# A nanobody against a PAS domain S-box protein

The target was a PAS domain S-box protein from Verrucomicrobiota, possibly just one domain of it.

Target sequence: MLTVNTSNLASHITTNRGHILFMILDEVRDFIFVKDNRCRFIYNNRAHLEHLACSQEDILGRTDFDIFPKALADSFYFDEKRLLDTRVPIIKVQESVNSRGEMFFTTALKQLVCSPRGEILGFFGIIRRLLANDRSGLEKTHRDILEALRRDPGTTPQQLRAFETSLPMLLSRTTDGDATRVPVASSGSTPPLATASPETLEKP

Starting nanobody, numbered sequentially along the chain: QVQLVESGGGLVQPGGRLRLSCAASGFKSNPGLMQWYRQSPGTERELVAAINLISGRTDYGDSVKGRFTISRDNAKTTVYLEMNSLKPEDTATYYCSARKLFTDYWGRGTQVTVSS

The predicted pose of the binder on its target:
């Protein structure tokens, strides 16, 4: 849980956008965002905006339902609603899709932002790409992170179990065993005004 | 209303050069990604080049790498495709595409014909 001395998280961020810490976040390669307690975007670092192929103005005040296909938005909302209801931080492997529609795996960390009185103001997310060329390398990276989480006294048994199972569940759904491959959109069709998005699990 | 308008296509001899343009209009703010695709009759559409308008990074299809260059104007409303050392197999309809928040927009295409 992160505690911030404000009654309005969005206003606080807007007022402090020139602060060196937000400038440092723009140099970080992880995808970093902040949402309010209604799951509306109120901040995205540069890496996240590049990943989404949009400007900050395009996404501020929007929810995942305004931006992503319904299936992805539902998945994100399920996790974020559980975070808001239970106050249990999210640590898991999830699928992500880049601006070109290529699928990859990430670790997702989501944590509450609260007032000093314990009111939920919103939450932040840190999303990191898992760098691996094949399934064996992906599984090794997952095991290494799991071992580090086991050594962290701040990690609950529920969080460990959720992280441990998240990658195997995703791998069983792909069935081809290559977690770094992008789902093929087989539309050799004429350019329509609207196109189908690849099926992915995406965590902004 | 969003529109993508390609121009610069035409007939050219092998070894020749062409410059395609794609003008984007109707966006409240610029899309974050713009791409060139091409399609020949009887084939699937293939990626030719891409530029991320947030970072400036570019990418190219293997068959055109080293011969084609994607670029943008300062206002980021127009992207260009410089095509050098053209080959008959480059003959296709070339489409401009923009992506904004996982929504794709497409132009009508411009024909490039490289006669052997």
């Amino acid at each position: 849980m992160l505690t911030v001395n404000t009654s309005n998280l969005a206003s606080h961020i807007t007022t402090n956008r020139g602060h060196i810490l937000f400038m440092i976040l723009d140099e970080v390669r992880d995808f970093i965002f902040v949402k309010d307690n209604r799951c509306r975007f109120i901040y995205n670092n540069r890496a996240h905006l590049e990943h989404l192929a949009c400007s900050q103005e395009d996404i501020l005040g929007r929810t995942d339902f305004d931006i992503f296909p319904k299936a992805l938005a539902d998945s994100f909302y399920f996790d974020e609603k559980r975070l808001l209801d239970t106050r249990v931080p999210i640590i898991k492997v999830q699928e992500s899709v880049n601006s070109r529609g290529e699928m990859f795996f990430t670790t997702a960390l989501k944590q509450l932002v609260c007032s000093p009185r314990g009111e939920i103001l919103g939450f932040f997310g840190i999303i990191r790409r898992l760098l691996a060329n094949d399934r064996s390398g992906l599984e090794k990276t997952h095991r290494d992170i799991l071992e580090a989480l086991r050594r962290d006294p701040g990690t609950t048994p529920q969080q460990l179990r959720a992280f441990e199972t998240s990658l195997p569940m995703l791998l069983s759904r792909t069935t081809d065993g290559d977690a770094t491959r992008v789902p093929v959109a087989s539309s050799g069709s004429t350019p329509p005004l609207a196109t189908a998005s690849p099926e992915t699990l995406e965590k902004p | 209303q969003v529109q993508l308008v390609e121009s610069g296509g035409g007939l050219v001899q092998p070894g020749g050069r062409l410059r395609l343009s794609c003008a984007a209009s109707g966006f409240k703010s610029n899309p974050g990604l713009m791409q060139w695709y091409r399609q020949s009759p009887g084939t699937e559409r293939e990626l030719v080049a891409a530029i991320n308008l947030i970072s400036g990074r570019t990418d190219y299809g293997d068959s055109v790498k080293g011969r084609f260059t994607i670029s943008r104007d300062n206002a980021k409303t127009t992207v260009y495709l410089e095509m050098n050392s053209l080959k008959p197999e480059d003959t296709a309809t070339y489409y401009c595409s923009a992506r904004k928040l996982f929504t794709d927009y497409w132009g009508r295409g411009t024909q490039v014909t490289v006669s052997s």

All structures and effects here were computed: a prediction, not an assay, decided each outcome.

## CDR1 and CDR2 beside the target's E50 and A53

With G32A, the binder was predicted to grip the target worse. G32, in CDR1, had formed a backbone-to-backbone hydrogen bond with target A53, and the mutant could not be placed on the target with confidence. Such a bond brings two main chains close together, so even alanine's methyl group may have been too much. The starting design remained the incumbent, the best design so far.

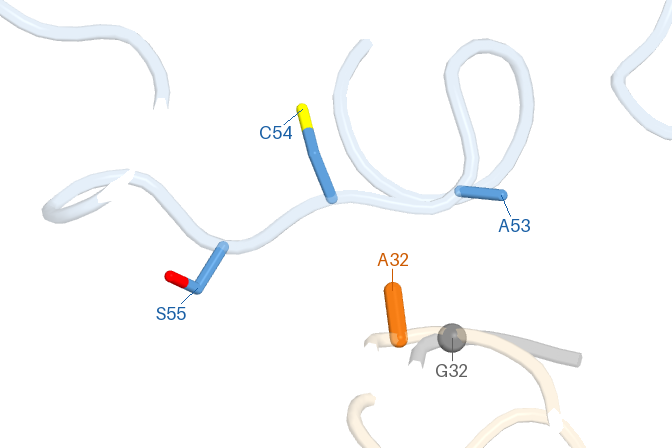
G32A near target A53, C54 and S55, with the old side chain in gray, the new one in orange and target residues in blue. In every panel, a dashed line is a polar contact in that particular model; the discussion ignores those that don't recur across predictions.

Following S55R, the modelled complex was less stable. The binder's S55, in CDR2, had rested against target E50 and hydrogen-bonded to it. Arginine might seem a natural partner for glutamate, but this mutant also lacked a reliable pose. Its long side chain may not have fitted where a short hydroxyl had served. The serine stayed.

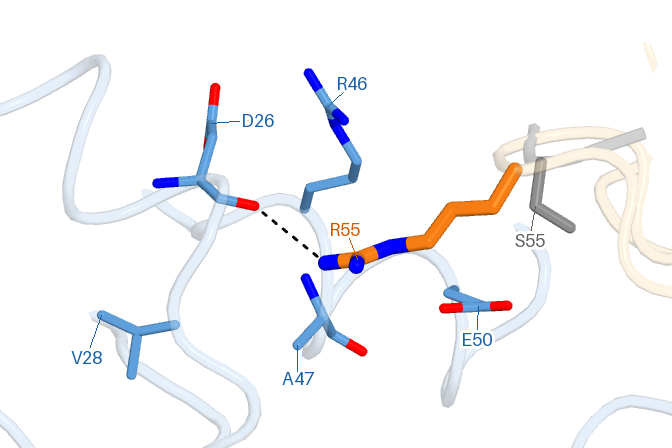
S55R with target D26, V28, R46, A47 and E50.

## CDR3 and the flanks of CDR2

For the binder, T103K was predicted to be a strongly affinity-enhancing change. Neither threonine nor lysine at this CDR3 position touched the target steadily, but the pose shifted. New packing appeared between binder I54 and target A53, binder L101 and target R62, and binder F102 and target S99. Meanwhile, the G32 backbone bond disappeared, as did the binder's S55 hydrogen bond and R57 salt bridge to target E50. Trading polar links for packing may have helped, though the contacts did not show how lysine brought this about. This mutant became the incumbent.

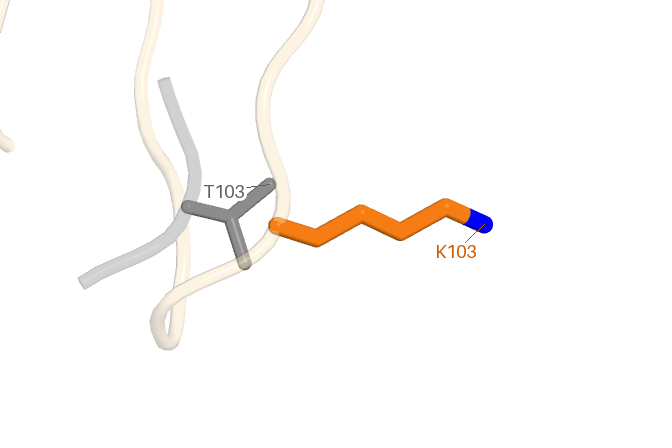
T103K, with no target residue close enough to draw.

At a glance, T58L seemed to hurt predicted binding. This CDR2 position had no steady target contact before or after the swap. In the shifted pose, the binder regained the G32 backbone bond and packed N52 on target E50 and I54 on target L49. However, it lost the packing of I54 on target A53 and of L101 on target R62. The swap may have indirectly undone part of the previous gain, and it was dropped.

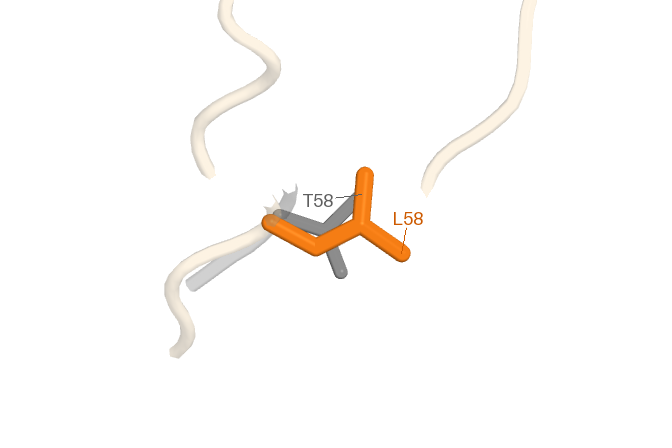
T58L, with the old binder laid onto the new pose and no target residue near enough to show.

The bottom line on F102I was much poorer predicted binding. In CDR3, F102 had spread across target I67, F68, V97, N98 and S99. After the pose moved, isoleucine kept target I67 and F68 and picked up target L52, but no longer reached the V97 to S99 stretch. In this setting, the smaller side chain apparently found too little to replace what the ring had covered. The incumbent kept F102.

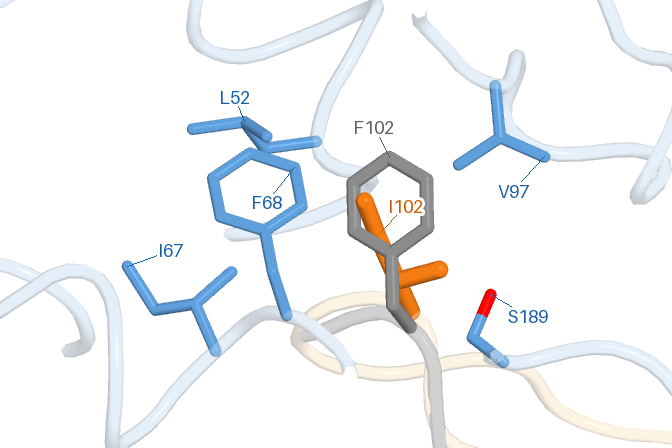
F102I with target L52, I67, F68, V97 and S189, the old binder laid onto the new pose.

As for R57I, the binder was expected to bind about as well as before. Its R57, in CDR2, had already lost the salt bridge to target E50, and isoleucine found no steady partner either. The pose shifted, and binder K100 stopped packing on target D58. The arginine's charge thus appeared dispensable, but the swap offered no advantage and was not kept.

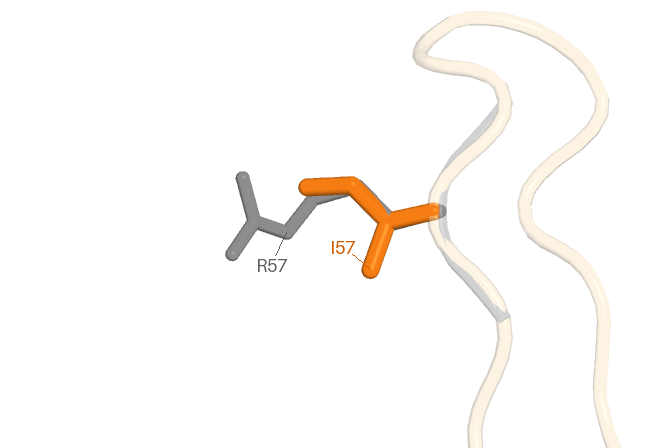
R57I, with the old binder laid onto the new pose and no target residue in range.

## The hydrophobic contacts of CDR3 and CDR2

With L101F, the predicted grip on the target was far worse. L101, in CDR3, had nestled against target C54, D58, R62 and I67. Phenylalanine kept these except D58 and added a backbone-to-backbone hydrogen bond with target L52. The shifted binder also recovered the G32 and S55 hydrogen bonds and packed N52 on target E50, while I54 left target A53. The rigid ring probably suited this site less well than leucine, and extra hydrogen bonds did not compensate. The swap was discarded.

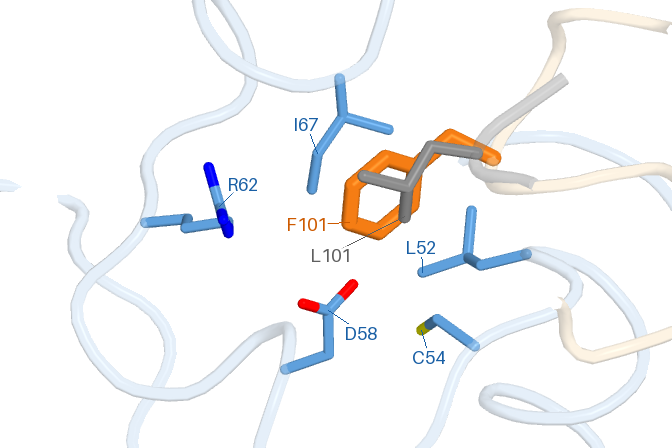
L101F with target L52, C54, D58, R62 and I67, the old binder laid onto the new pose.

Following L53G, the complex was computed to be less stable. Neither residue at this CDR2 position made steady contact with the target, so the contacts left the result unexplained, although the pose moved. Glycine allows a backbone more freedom, and it may have loosened the loop that presents the binder's N52 and I54. The incumbent retained L53.

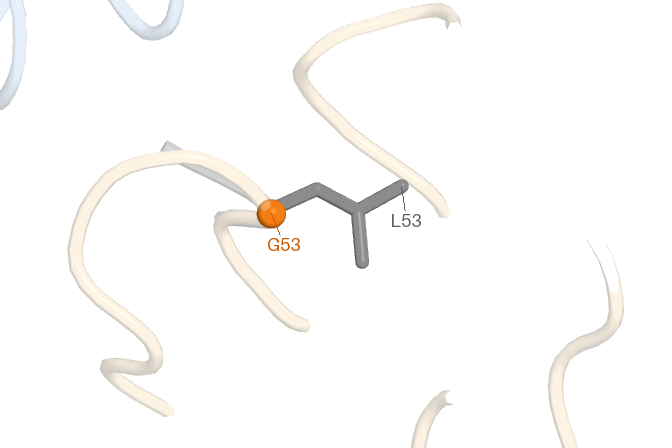
L53G, with the old binder laid onto the new pose and no target residue close enough to draw.

In the modelled complex, I54A was a sharply affinity-reducing change. The binder's I54 had lain across target E50, A53 and C54, and with alanine there was no trustworthy pose. Isoleucine offers a branched, nonpolar surface that can cover small side chains and the aliphatic stem of a glutamate. A lone methyl group presumably could not do that job, and I54 stayed.

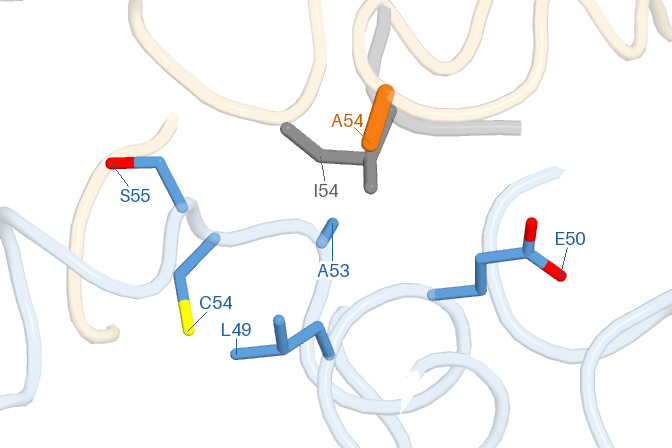
I54A laid onto the earlier design's pose, with target L49, E50, A53, C54 and S55.

## The edges of the interface

On a quick look, R57S seemed to help predicted binding. Like arginine, serine at this CDR2 position made no steady target contact. The pose shifted and binder K100 lost its packing on target D58, but R57I had done the same without benefit, so this did not explain the gain. A small polar residue may simply have suited the loop better. The incumbent now carried T103K/R57S.

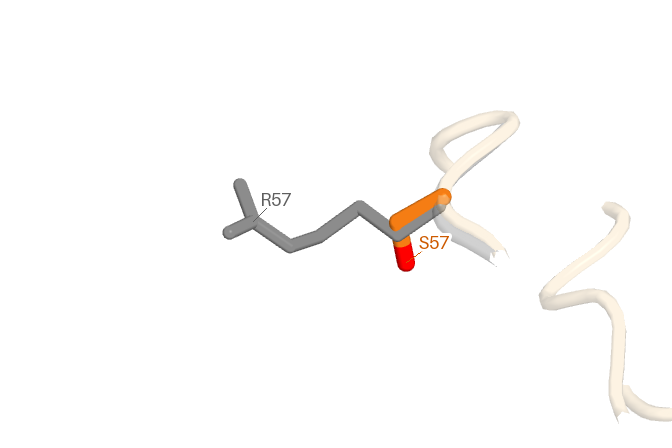
R57S, with the old binder laid onto the new pose and no target residue nearby.

For D104T, the upshot was poorer predicted binding. D104, in CDR3, had only grazed target L201, and threonine had no steady contact in the shifted pose. So faint a touch hardly accounted for the decline. The aspartate may instead have supported the shape or charge balance of CDR3, and it was retained.

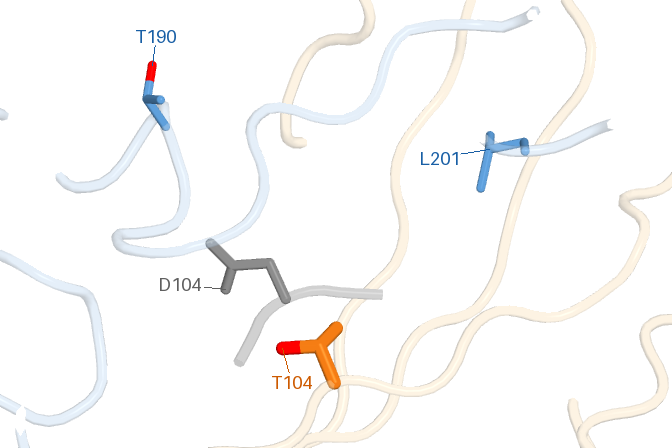
D104T with target T190 and L201.

## The surface around the target's A53

As for G32A, now made in the T103K/R57S incumbent, the binder ended up with far worse predicted binding. By this stage G32 merely brushed target A53, yet alanine again left the pose uncertain. Glycine's value therefore seemed to go beyond its original hydrogen bond. It may have allowed a close approach, or a backbone conformation that other residues adopt poorly. The incumbent was unchanged.

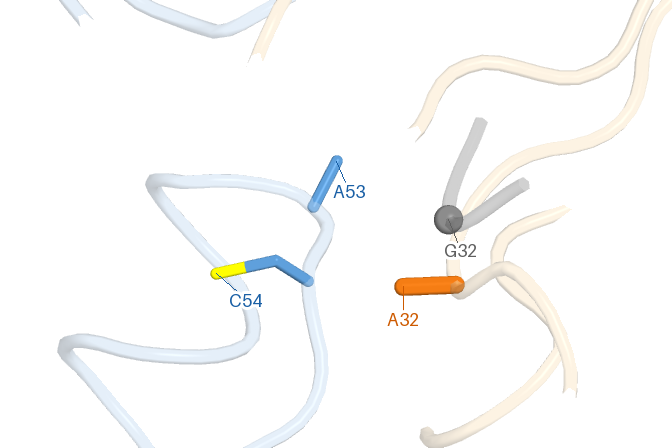
G32A with target A53 and C54.

With I54K, the binder was predicted to hold the target much less well. I54 had still been covering target E50, A53 and C54, and the lysine mutant yielded no dependable pose. A positive charge near target E50 was evidently no substitute for that packing. Together with I54A, this suggested that the site needed compact hydrophobic bulk, which neither a tiny nor a long, charged side chain supplied. I54 was kept.

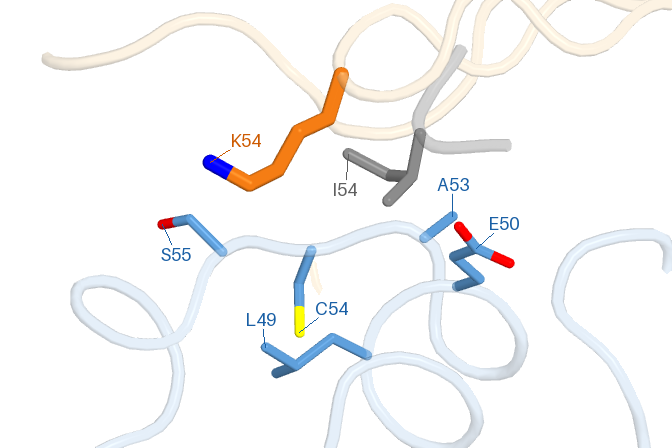
I54K with target L49, E50, A53, C54 and S55.

## CDR3 beside the target's D66 and I67

Following F102I, this time in the T103K/R57S incumbent, the predicted complex was more stable. Here F102 had packed on target I67, P69, V97 and S99. In a shifted pose, isoleucine settled against target D66, I67 and F68 and formed a backbone-to-backbone hydrogen bond with D66. Binder I54 also gained packing on target S55, and binder L101 on target D58.

The same swap had fared badly before R57S was present, and that time it had not reached target D66. The altered starting pose may have let the smaller side chain bring the two backbones together. A swap's effect could thus depend on a residue in another loop. The incumbent became T103K/R57S/F102I.

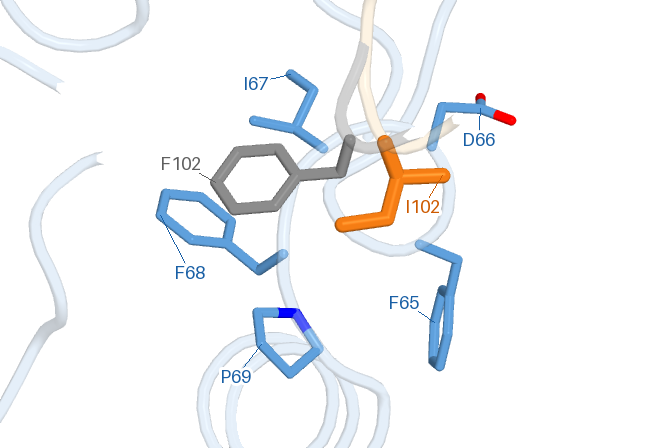
F102I with target F65, D66, I67, F68 and P69, the old binder laid onto the new pose.

For this binder, L101P was predicted to reduce affinity greatly. Proline packed on target D58 and R62, just as leucine had. The visible change was next door: as the pose shifted, binder I102 left target I67 and F68 and packed on target R62. Proline restricts the backbone and probably drew its neighbor off that hydrophobic patch. With L101F, this pointed to leucine's shape and flexibility as useful, and the swap was rejected.

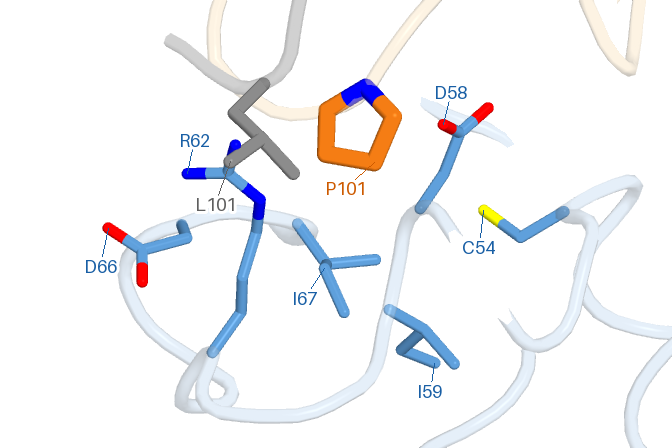
L101P with target C54, D58, I59, R62, D66 and I67.

## CDR1 and the end of CDR2

In brief, G32I seemed to hurt predicted binding badly. The binder's G32 had only a glancing contact with target A53, and isoleucine gave no convincing pose. As with both alanine mutants, adding a side chain may have crowded the interface or strained CDR1. Glycine stayed.

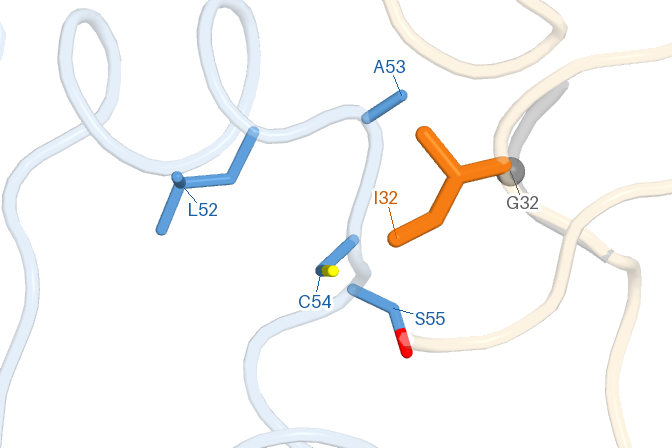
G32I laid onto the earlier design's pose, with target L52, A53, C54 and S55.

The verdict on D59E was that predicted binding was essentially unaffected. D59, in CDR2, had packed on target R100 and formed a salt bridge with it, and glutamate did both. In the shifted pose, the longer acid also lay close to the like charge of target E102, while binder L33 gained packing on target S99. These effects may have cancelled, or both may have been minor. The incumbent kept D59.

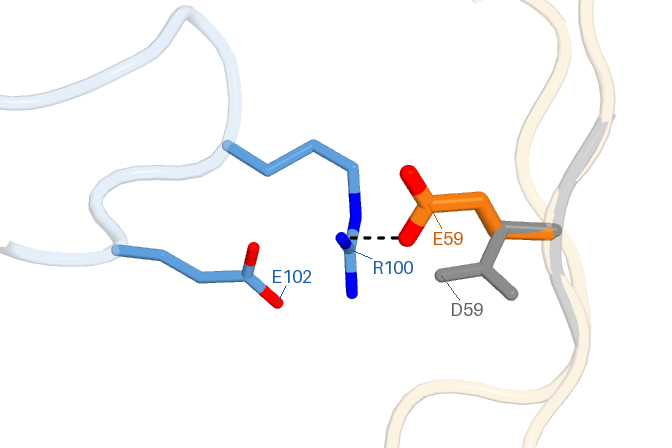
D59E with target R100 and E102, the old binder laid onto the new pose.

As for Q35G, the binder was modelled as binding about as well as before. Q35, at the end of CDR1, had scarcely touched target T200, and glycine made no steady contact. Although the pose moved, the glutamine apparently contributed little to the interface. The swap was not carried forward.

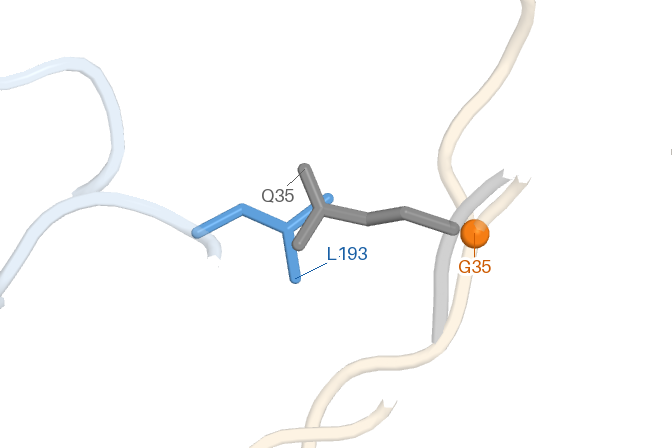
Q35G with target L193, the old binder laid onto the new pose.

## What this target wants from a binder

The best design overall was R57S/F102I/T103K. It had a confidently modelled interface and was predicted to bind far better than the start.

Final sequence: QVQLVESGGGLVQPGGRLRLSCAASGFKSNPGLMQWYRQSPGTERELVAAINLISGSTDYGDSVKGRFTISRDNAKTTVYLEMNSLKPEDTATYYCSARKLIKDYWGRGTQVTVSS

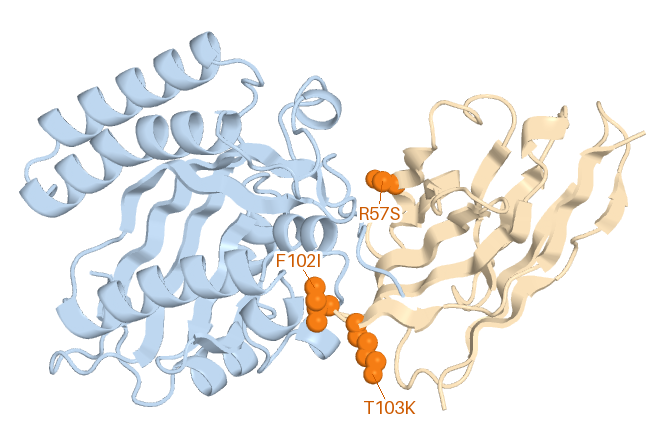
The whole final complex, with the target in pale blue, the binder in pale orange and the side chains that differ from the start as orange spheres.

The predictions favored branched hydrophobic side chains at the main contacts. Binder I54 covered target E50, A53, C54 and S55, and binder L101 lay against target D58 and R62. Binder I102 packed on target D66, I67 and F68 and bonded to the D66 backbone, although isoleucine beat phenylalanine only once S57 was present.

Polar contacts surrounded this core. An acid at binder position 59, either aspartate or glutamate, paired with target R100. Binder S29 and K100 engaged target D58, N52 bonded to the backbone of target E50, and R99 and L33 met target T200. Those five positions were never swapped, so their importance remained untested.

Away from steady contact, the predictions favored K103 and S57 in the binder, along with keeping L53, T58 and D104, while Q35 appeared dispensable. They disfavored adding a side chain at binder position 32, shrinking or charging I54, placing a long cation at 55, and putting phenylalanine or proline at 101. Overall, they favored preserving the fit of the packing residues over gaining hydrogen bonds at its expense.